The target is a tail-specific protease domain from bacteria; enzymes of this family cut proteins near their C-terminal ends. The binder is a 76-residue minibinder built largely from β-strands. Everything reported here, the shapes of the complexes as well as the ranking of variants, comes from computed models judged at the interface, and none of it is measured in a laboratory.

Target sequence: MDKATGGRVGYVHIPDMGVAGLNEFVKHYYPQLRKKALIIDVRGNGGGSVSPMIVERLRREIVMFEMSRDTIARPDPDAVLLGPKVCLMNEFSASDGDIFPYRFKKYGLGKLIGKRTWGGVVGIRGSLPLLDGGQLMKPEFAPFGLDGKTWIIEGVGVEPDIYVDNDPAKEFAGIDEQLNKAIVVILDELKTKEVQIPLIPPFPIRVK
Starting binder sequence: SRRVRVRRRRATVRLRRVGATIFVRVRRGRVYVRVSNPHVRSHISFYPVSRRVVFVVVNVRDRRGRYERVVFKVRL

A model of the two together, with the target as the first chain:
């Protein structure tokens, strides 16, 4: 990552949406807050329940800068990475791992790169036997759209904005085509979306 | 992902994160793949690139959602 981006782009892989995933987010996001951009990788993320907590941190907006005694302006709120972001995902991003890319795109956080996600977001508890010996899967948790009419994601997943499939021979050779594309995209976005923290403005002149 | 070259027509790969083992074996030009733990979900894909080389991609997920991916290079 650092060699490919000159140290400007942060990276975090969130392996699931449980405690381990939240810990990985905290471990890698907060030390990287002053990076110019961020790649968030949810490939293989089988879900959980913490995607809202993560999204809320990624979408936080600053409202002002505060003067520091060290002559460095700092944003307020302060725990915010200010630059552009992209999300890596694949067909093994499932459940809350489907929902995170959906939220990411819906809030306009950045582009989705990789492959269509799994499409398995309906929570199921119990099943009812059918007369022919089959089973009815009774959904207990299911997302639907803001229009109140459309069941979302289940059976279709979340489409990437930029489709990239990793060739197995290249992957075996150590080439991550999906990540490489994310790096190209985020560096291109930095050309116009880099956020600079301003210098402290001149102090007002006191009138006698 | 982990990357494994299959030598002497077999490989055994321990997936500590998901508590499973992958067994790969080559016999009479065919590739056999088995995942030991019945409580994990596995997805196995075969990608032949020549008469003698197949890449095998194995994805494994446990009940807690932990995930491992292994790419094998296999000579038939």
């Amino acid at each position: 990552m650092d060699k490919a981006t000159g140290g400007r782009v942060g990276y975090v892989h969130i392996p699931d949406m449980g405690v381990a995933g939240l810990n990985e987010f905290v471990k890698h996001y907060y030390p990287q807050l002053r990076k110019k951009a961020l790649i968030i990788d949810v490939r293989g993320n089988g879900g959980g329940s913490v995607s809202p907590m993560i999204v809320e941190r990624l979408r936080r907006e600053i409202v002002m800068f505060e003067m520091s005694r060290d002559t460095i302006a700092r944003p307020d709120p302060d725990a915010v990475l200010l630059g552009p972001k992209v999300c890596l995902m694949n067909e093994f991003s499932a459940s809350d791992g489907d929902i995170f890319p959906y939220r990411f795109k819906k809030y306009g956080l950045g582009k989705l790169i990789g492959k269509r996600t799994w499409g398995g977001v309906v929570g199921i508890r119990g099943s009812l036997p059918l007369l022919d010996g089959g089973q009815l899967m009774k959904p207990e948790f299911a997302p639907f759209g803001l229009d109140g009419k459309t069941w979302i994601i289940e059976g279709v997943g979340v489409e990437p904005d930029i489709y990239v499939d990793n060739d197995p021979a290249k992957e075996f050779a150590g080439i991550d085509e999906q990540l490489n594309k994310a790096i190209v995209v985020i560096l291109d976005e930095l050309k116009t979306k880099e956020v600079q923290i301003p210098l402290i403005p001149p102090f007002p002149i006191r009138v006698k | 992902s982990r990357r494994v070259r299959v030598r002497r027509r077999r490989a055994t790969v321990r997936l500590r994160r998901v508590g499973a083992t992958i067994f790969v074996r080559v016999r009479r030009g065919r590739v056999y793949v088995r995942v030991s733990n019945p409580h994990v979900r596995s997805h196995i894909s075969f990608y032949p690139v020549s008469r003698r080389v197949v890449f095998v991609v194995v994805n494994v997920r446990d009940r807690r959602g932990r995930y491992e991916r292994v790419v094998f290079k296999v000579r038939l």

The site on the target has two parts. One is a helical stretch, P168, A169, E171, F172 and A173, with G174 in the loop just after it. The other is a set of loops: G44, N45 and G46, then N90, E91 and F92, then K115 and W118. The surface is therefore mixed, with exposed aromatic rings, a proline, two acids and a lysine.

In the starting design, binder strands 1, 6 and 7 cover the helical part. F55 rests on P168, A169 and F172 of the target; V57 and Y47 touch P168; V71 lies against E171 and F172; R3, R5 and K73 lean on F172, with R3 also reaching G174. R69 forms a salt bridge with E171, and S1 hydrogen-bonds to the same acid. On the loop side, H43, N59 and Y67 meet F92, Y67 also touches G44, and R61 lies on G46 while its side chain hydrogen-bonds to the backbone of G44 and F92. This design is the first running best.

The first variant carries R3Y, Y47K and V71L, on strands 1, 5 and 7. It is predicted to diminish binding, and the starting design stays the running best. Before the change, R3 covers the target's F172 and G174, Y47 lies on P168, and V71 touches E171 and F172. Afterwards the model settles on no reliable placement, so the new contacts cannot be read. One plausible factor is Y47K, which trades an aromatic ring against proline for a flexible charge, but the three substitutions are not separated.

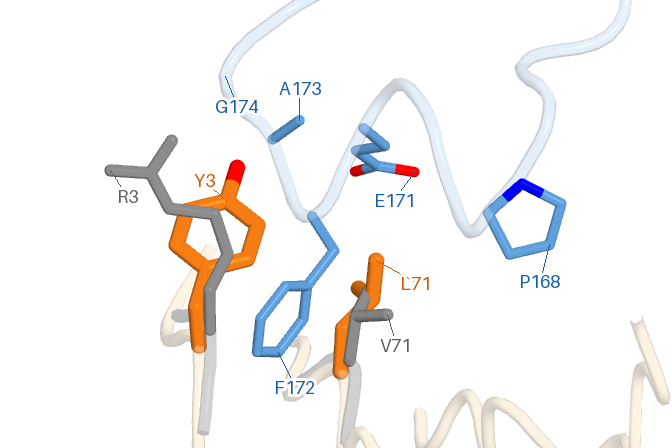
V71L and R3Y near the target's P168, E171, F172, A173 and G174, with the old side chains gray, the new ones orange and the target's residues blue. Each close-up shows one of several predicted models, with close polar atoms joined by dashes; the text counts only contacts that most of the models share.

From the same running best, the next variant combines R5I on strand 1 with V71R on strand 7. The calculation strongly disfavors the pair, which is not kept. Both original side chains rest on the target's F172, and V71 also touches E171. The variant has no dependable pose, so what I5 and R71 do is unknown. A long charged side chain in place of a compact nonpolar one may suit the F172 surface poorly, though R5I could contribute just as much.

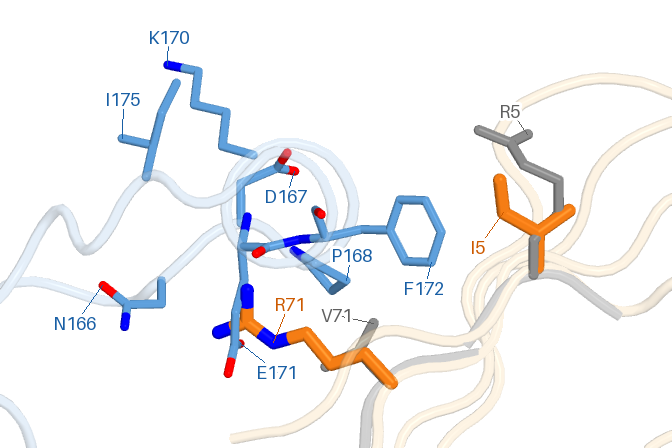
V71R and R5I, laid onto the earlier design's pose, near the target's N166, D167, P168, K170, E171, F172 and I175.

F55L and Y67N come next, on strands 6 and 7. Predicted affinity decreases by a large margin, and the running best is unchanged. F55 spans P168, A169 and F172 on the helical part, while Y67 covers G44 and F92 on the loops. Both substitutions remove an aromatic ring, which probably weakens the nonpolar cover on both halves of the site. With no trustworthy placement for the variant, that remains an inference about the pair.

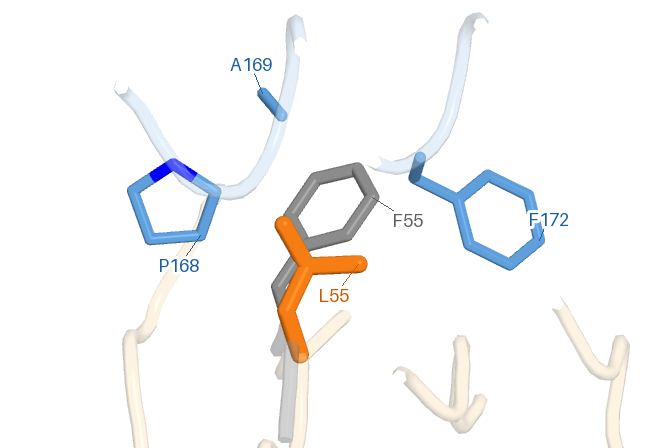
F55L near the target's P168, A169 and F172.

F55L returns in another variant, this time with R61E, its neighbor on strand 6. This pair, too, is predicted to diminish binding greatly, and it is set aside. R61 in the running best lies on the target's G46, and its side chain hydrogen-bonds to the backbone of G44 and F92. Glutamate reverses the charge and is shorter, so it probably cannot replace those bonds. The modelled complex is again too uncertain to show this directly, and F55L may share the blame.

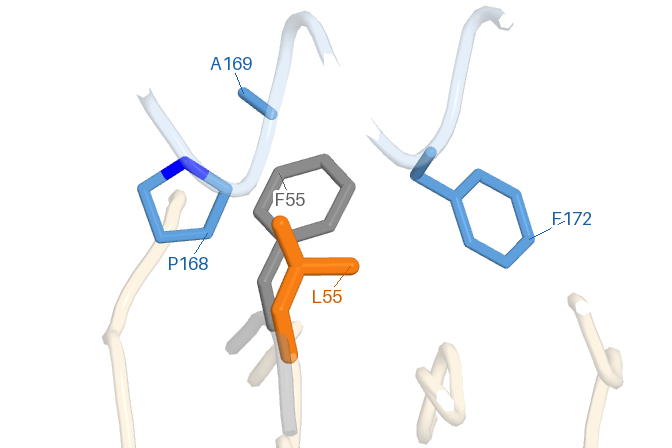
F55L near the target's P168, A169 and F172.

A milder change at the same arginine, R61Q, is paired with V71A. The calculation disfavors this variant heavily as well, and the starting design remains the running best. Glutamine is polar and can still hydrogen-bond, but it is shorter than arginine and uncharged; alanine leaves little side chain to cover the target's E171 and F172. Lost reach at one position or the other is a reasonable guess, but no reliable pose says which matters more.

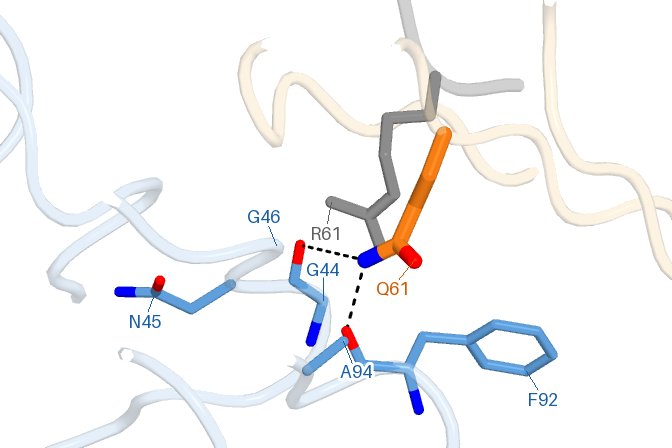
R61Q near the target's G44, N45, G46, F92 and A94.

S1K, R3H and V57I are tried together, at the start of the chain and on strands 1 and 6. Predicted affinity is essentially unchanged, and the running best is retained. Here the model is clear. K1 loses S1's hydrogen bond to the target's E171 and finds no steady partner. H3 still lies on F172 and hydrogen-bonds through its side chain to the backbone of E171 and F172, though it gives up G174. I57 keeps V57's contact with P168. The new bonds at position 3 may offset the loss at position 1.

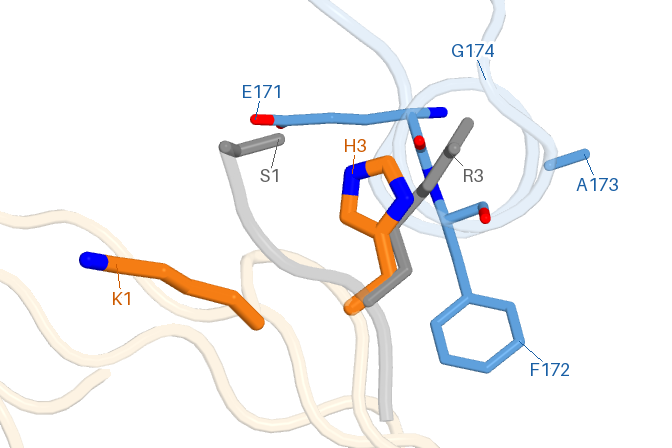
R3H and S1K near the target's E171, F172, A173 and G174.

Attention moves to strand 5 with R41H and S45R. The pair is predicted to boost binding, and it becomes the running best. R41 only grazes the target's W118, whereas H41 lies against it, a plausible gain from setting one aromatic ring against another. S45 has no steady target contact, and in this model neither does R45, so its share of the effect is unclear.

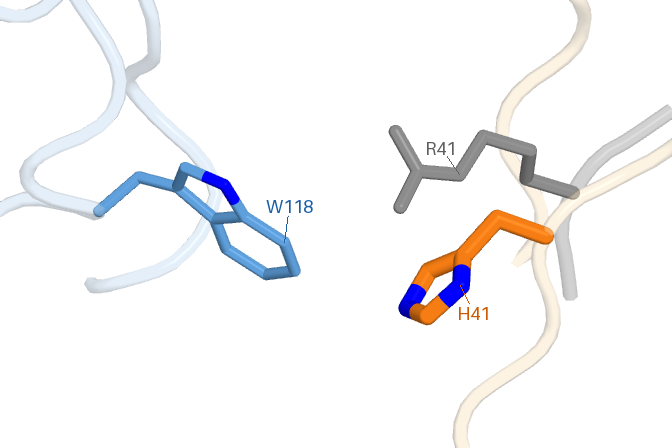
R41H near the target's W118.

On top of those two substitutions, F55Q and F72Y are introduced on strands 6 and 7. Predicted affinity decreases sharply, and the variant is dropped. F55 is the broad nonpolar contact over P168, A169 and F172; F72 merely skims F172. The likelier cause is F55Q, which puts a polar amide against a nonpolar patch, but the pose is unreliable and F72Y is not tested alone.

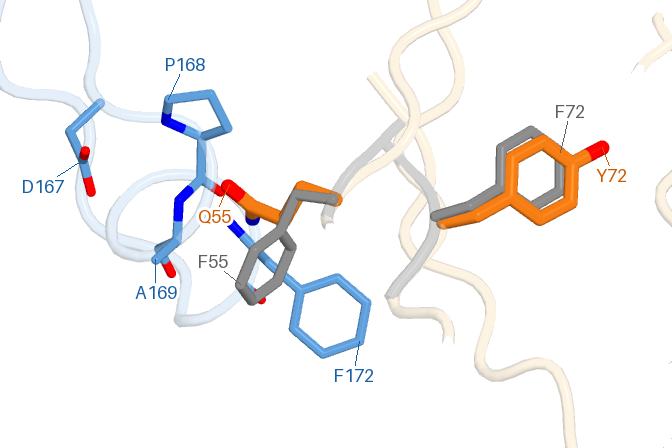
F55Q and F72Y, laid onto the earlier design's pose, near the target's D167, P168, A169 and F172.

H43D, V54A and R75D form the next variant, on strands 5, 6 and 7. The calculation favors it, and all three are carried forward. D43 still touches the target's F92, as H43 does. Positions 54 and 75 have no steady contact with the target before or after, and V57 loosens its hold on P168. The contacts therefore do not explain the gain, and no single substitution can claim it.

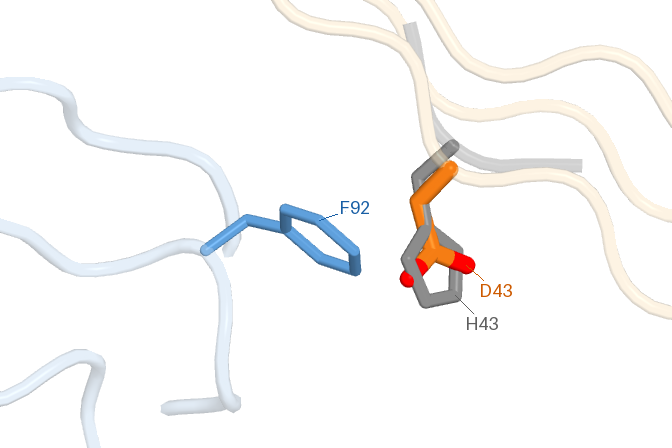
H43D near the target's F92.

S1N and V57I are now added to this running best. The variant is predicted to diminish binding, so S1 and V57 stay. The contacts suggest otherwise: N1 keeps the hydrogen bond to the target's E171, and I57 rests on P168 more firmly than V57, which by now hardly reaches it. Nothing in the contact pattern accounts for the drop.

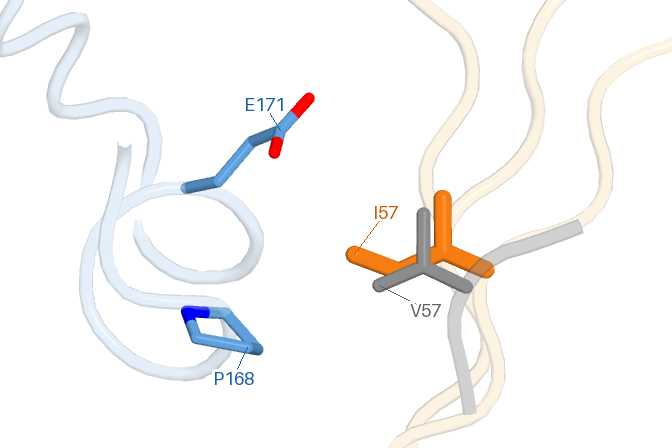
V57I near the target's P168 and E171.

Two strand neighbors are altered next, R45S on strand 5 and N59D on strand 6. Predicted affinity decreases greatly, and the running best stands. By this stage R45 forms a salt bridge with the target's E91, despite sitting near the like-charged K115. S45 has no steady contact, while D59 keeps N59's place on F92. R5 also loses F172. Loss of the charge pair with E91 is the most visible explanation, though N59D may add to the damage.

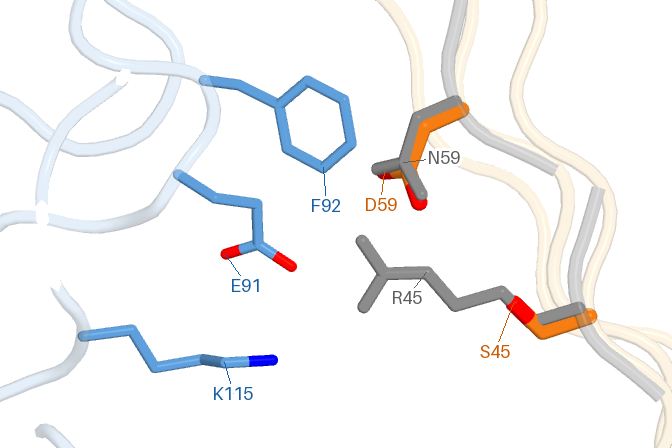
R45S and N59D near the target's E91, F92 and K115.

R8S and H39Y both fall in binder loops. Together they are favored by the calculation and join the running best. R8 and S8 alike make no steady target contact. H39 makes none either, and Y39 just brushes the target's L128. That is a slender basis for the gain, which the contacts leave largely unexplained.

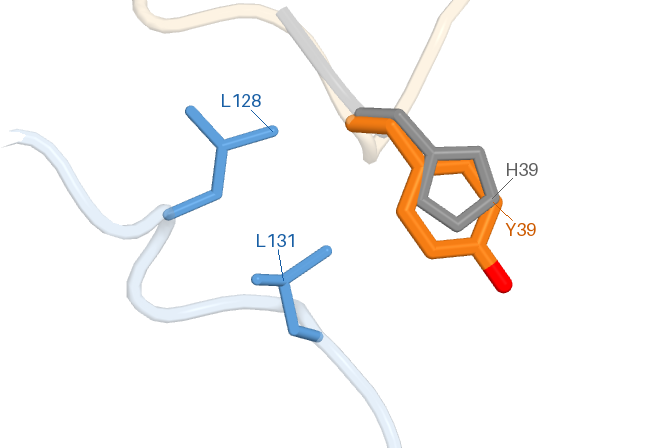
H39Y near the target's L128 and L131.

Y39F and D43L follow, altering two positions that earlier variants have already changed. The pair is strongly disfavored by the calculation, and Y39 and D43 are kept. F39 loses the faint touch on L128, L43 still lies on F92, and R3 even picks up G174. Since contact with F92 survives, the loss of the acid's charge at position 43 may matter more, but the effect of Y39F is not isolated.

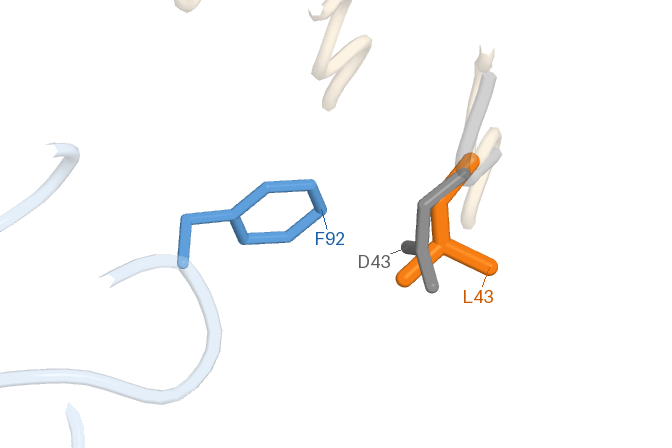
D43L near the target's F92.

V33A on strand 4 and F72L on strand 7 make up another variant. It is predicted to boost binding and becomes the running best. Position 33 has no steady target contact with either residue, and L72 only skims F172, just as F72 does. Elsewhere, the side chain of R3 now hydrogen-bonds to the backbone of F172. That new bond may contribute, although neither substitution can be singled out.

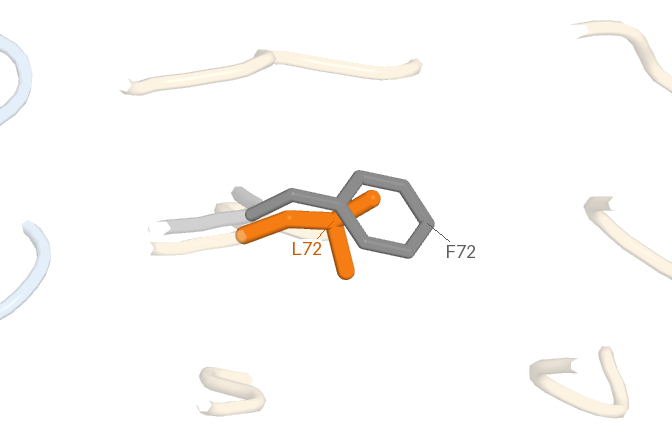
F72L, with no target residue close enough to be drawn.

R3Q and F55M are then placed on strands 1 and 6. The variant is predicted to diminish binding, and the running best is kept. M55 holds all three of F55's contacts, with P168, A169 and F172. Q3 still lies on F172 but loses both the hydrogen bond to its backbone and the contact with G174. The weaker hold at position 3 fits the decline, though the exchange of an aromatic ring for methionine may also count.

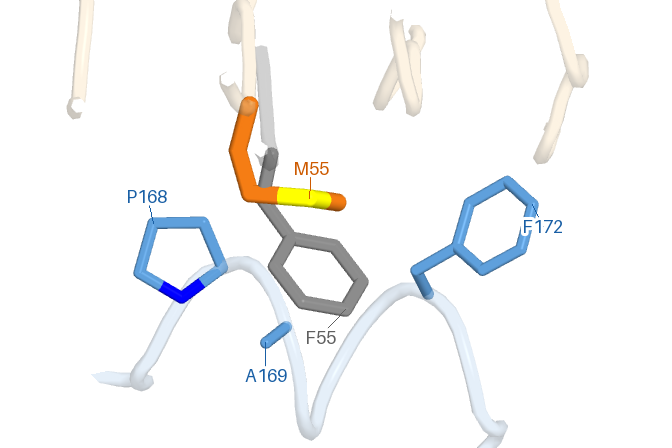
F55M near the target's P168, A169 and F172.

The overall best is therefore the design carrying R8S, V33A, H39Y, R41H, H43D, S45R, V54A, F72L and R75D. Its predicted affinity is far higher than that of the starting design, and its modelled interface is confident.

Best binder sequence: SRRVRVRSRRATVRLRRVGATIFVRVRRGRVYARVSNPYVHSDIRFYPVSRRVAFVVVNVRDRRGRYERVVLKVDL

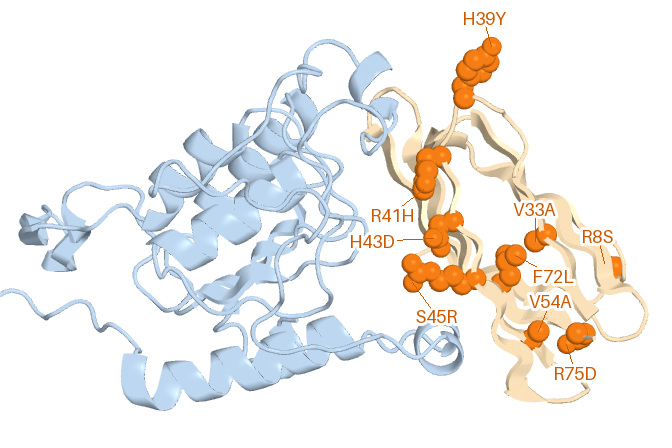
The whole final complex, with the target pale blue, the binder pale orange and the side chains that differ from the start shown as orange spheres.

Taken together, the predictions favor a binder that gives this target a broad nonpolar face edged with well-placed charge. Over P168, A169 and F172, position 55 favors phenylalanine: every variant with leucine, glutamine or methionine there loses ground, always alongside another substitution. Position 71 appears to want valine, since variants with leucine, arginine or alanine all fare worse. Y47 and Y67 offer aromatic cover for P168 and for G44 and F92, and the variants that replace them decline.

Polar reach matters at the edges. R61 serves the backbone of G44 and F92, and neither glutamate nor glutamine appears to stand in for it. At position 3, a side chain that can hydrogen-bond to the backbone near F172 looks useful; arginine does so in the best design, and histidine is tolerated in one combination. R45 pairs with E91, and R69 pairs with E171 throughout, though R69 is never tested. Histidine at 41 suits W118, and aspartate at 43 is preferred to leucine beside F92, with the reason still open.

What to avoid, on these predictions, is trimming the F55 and V71 surface, putting polar or charged groups into it, or giving up the arginines at 45 and 61. Keeping a contact is not enough by itself: V57I holds P168 yet brings no gain in either combination. Several helpful substitutions lie away from the target, and because they arrive in groups, their separate worth remains unknown.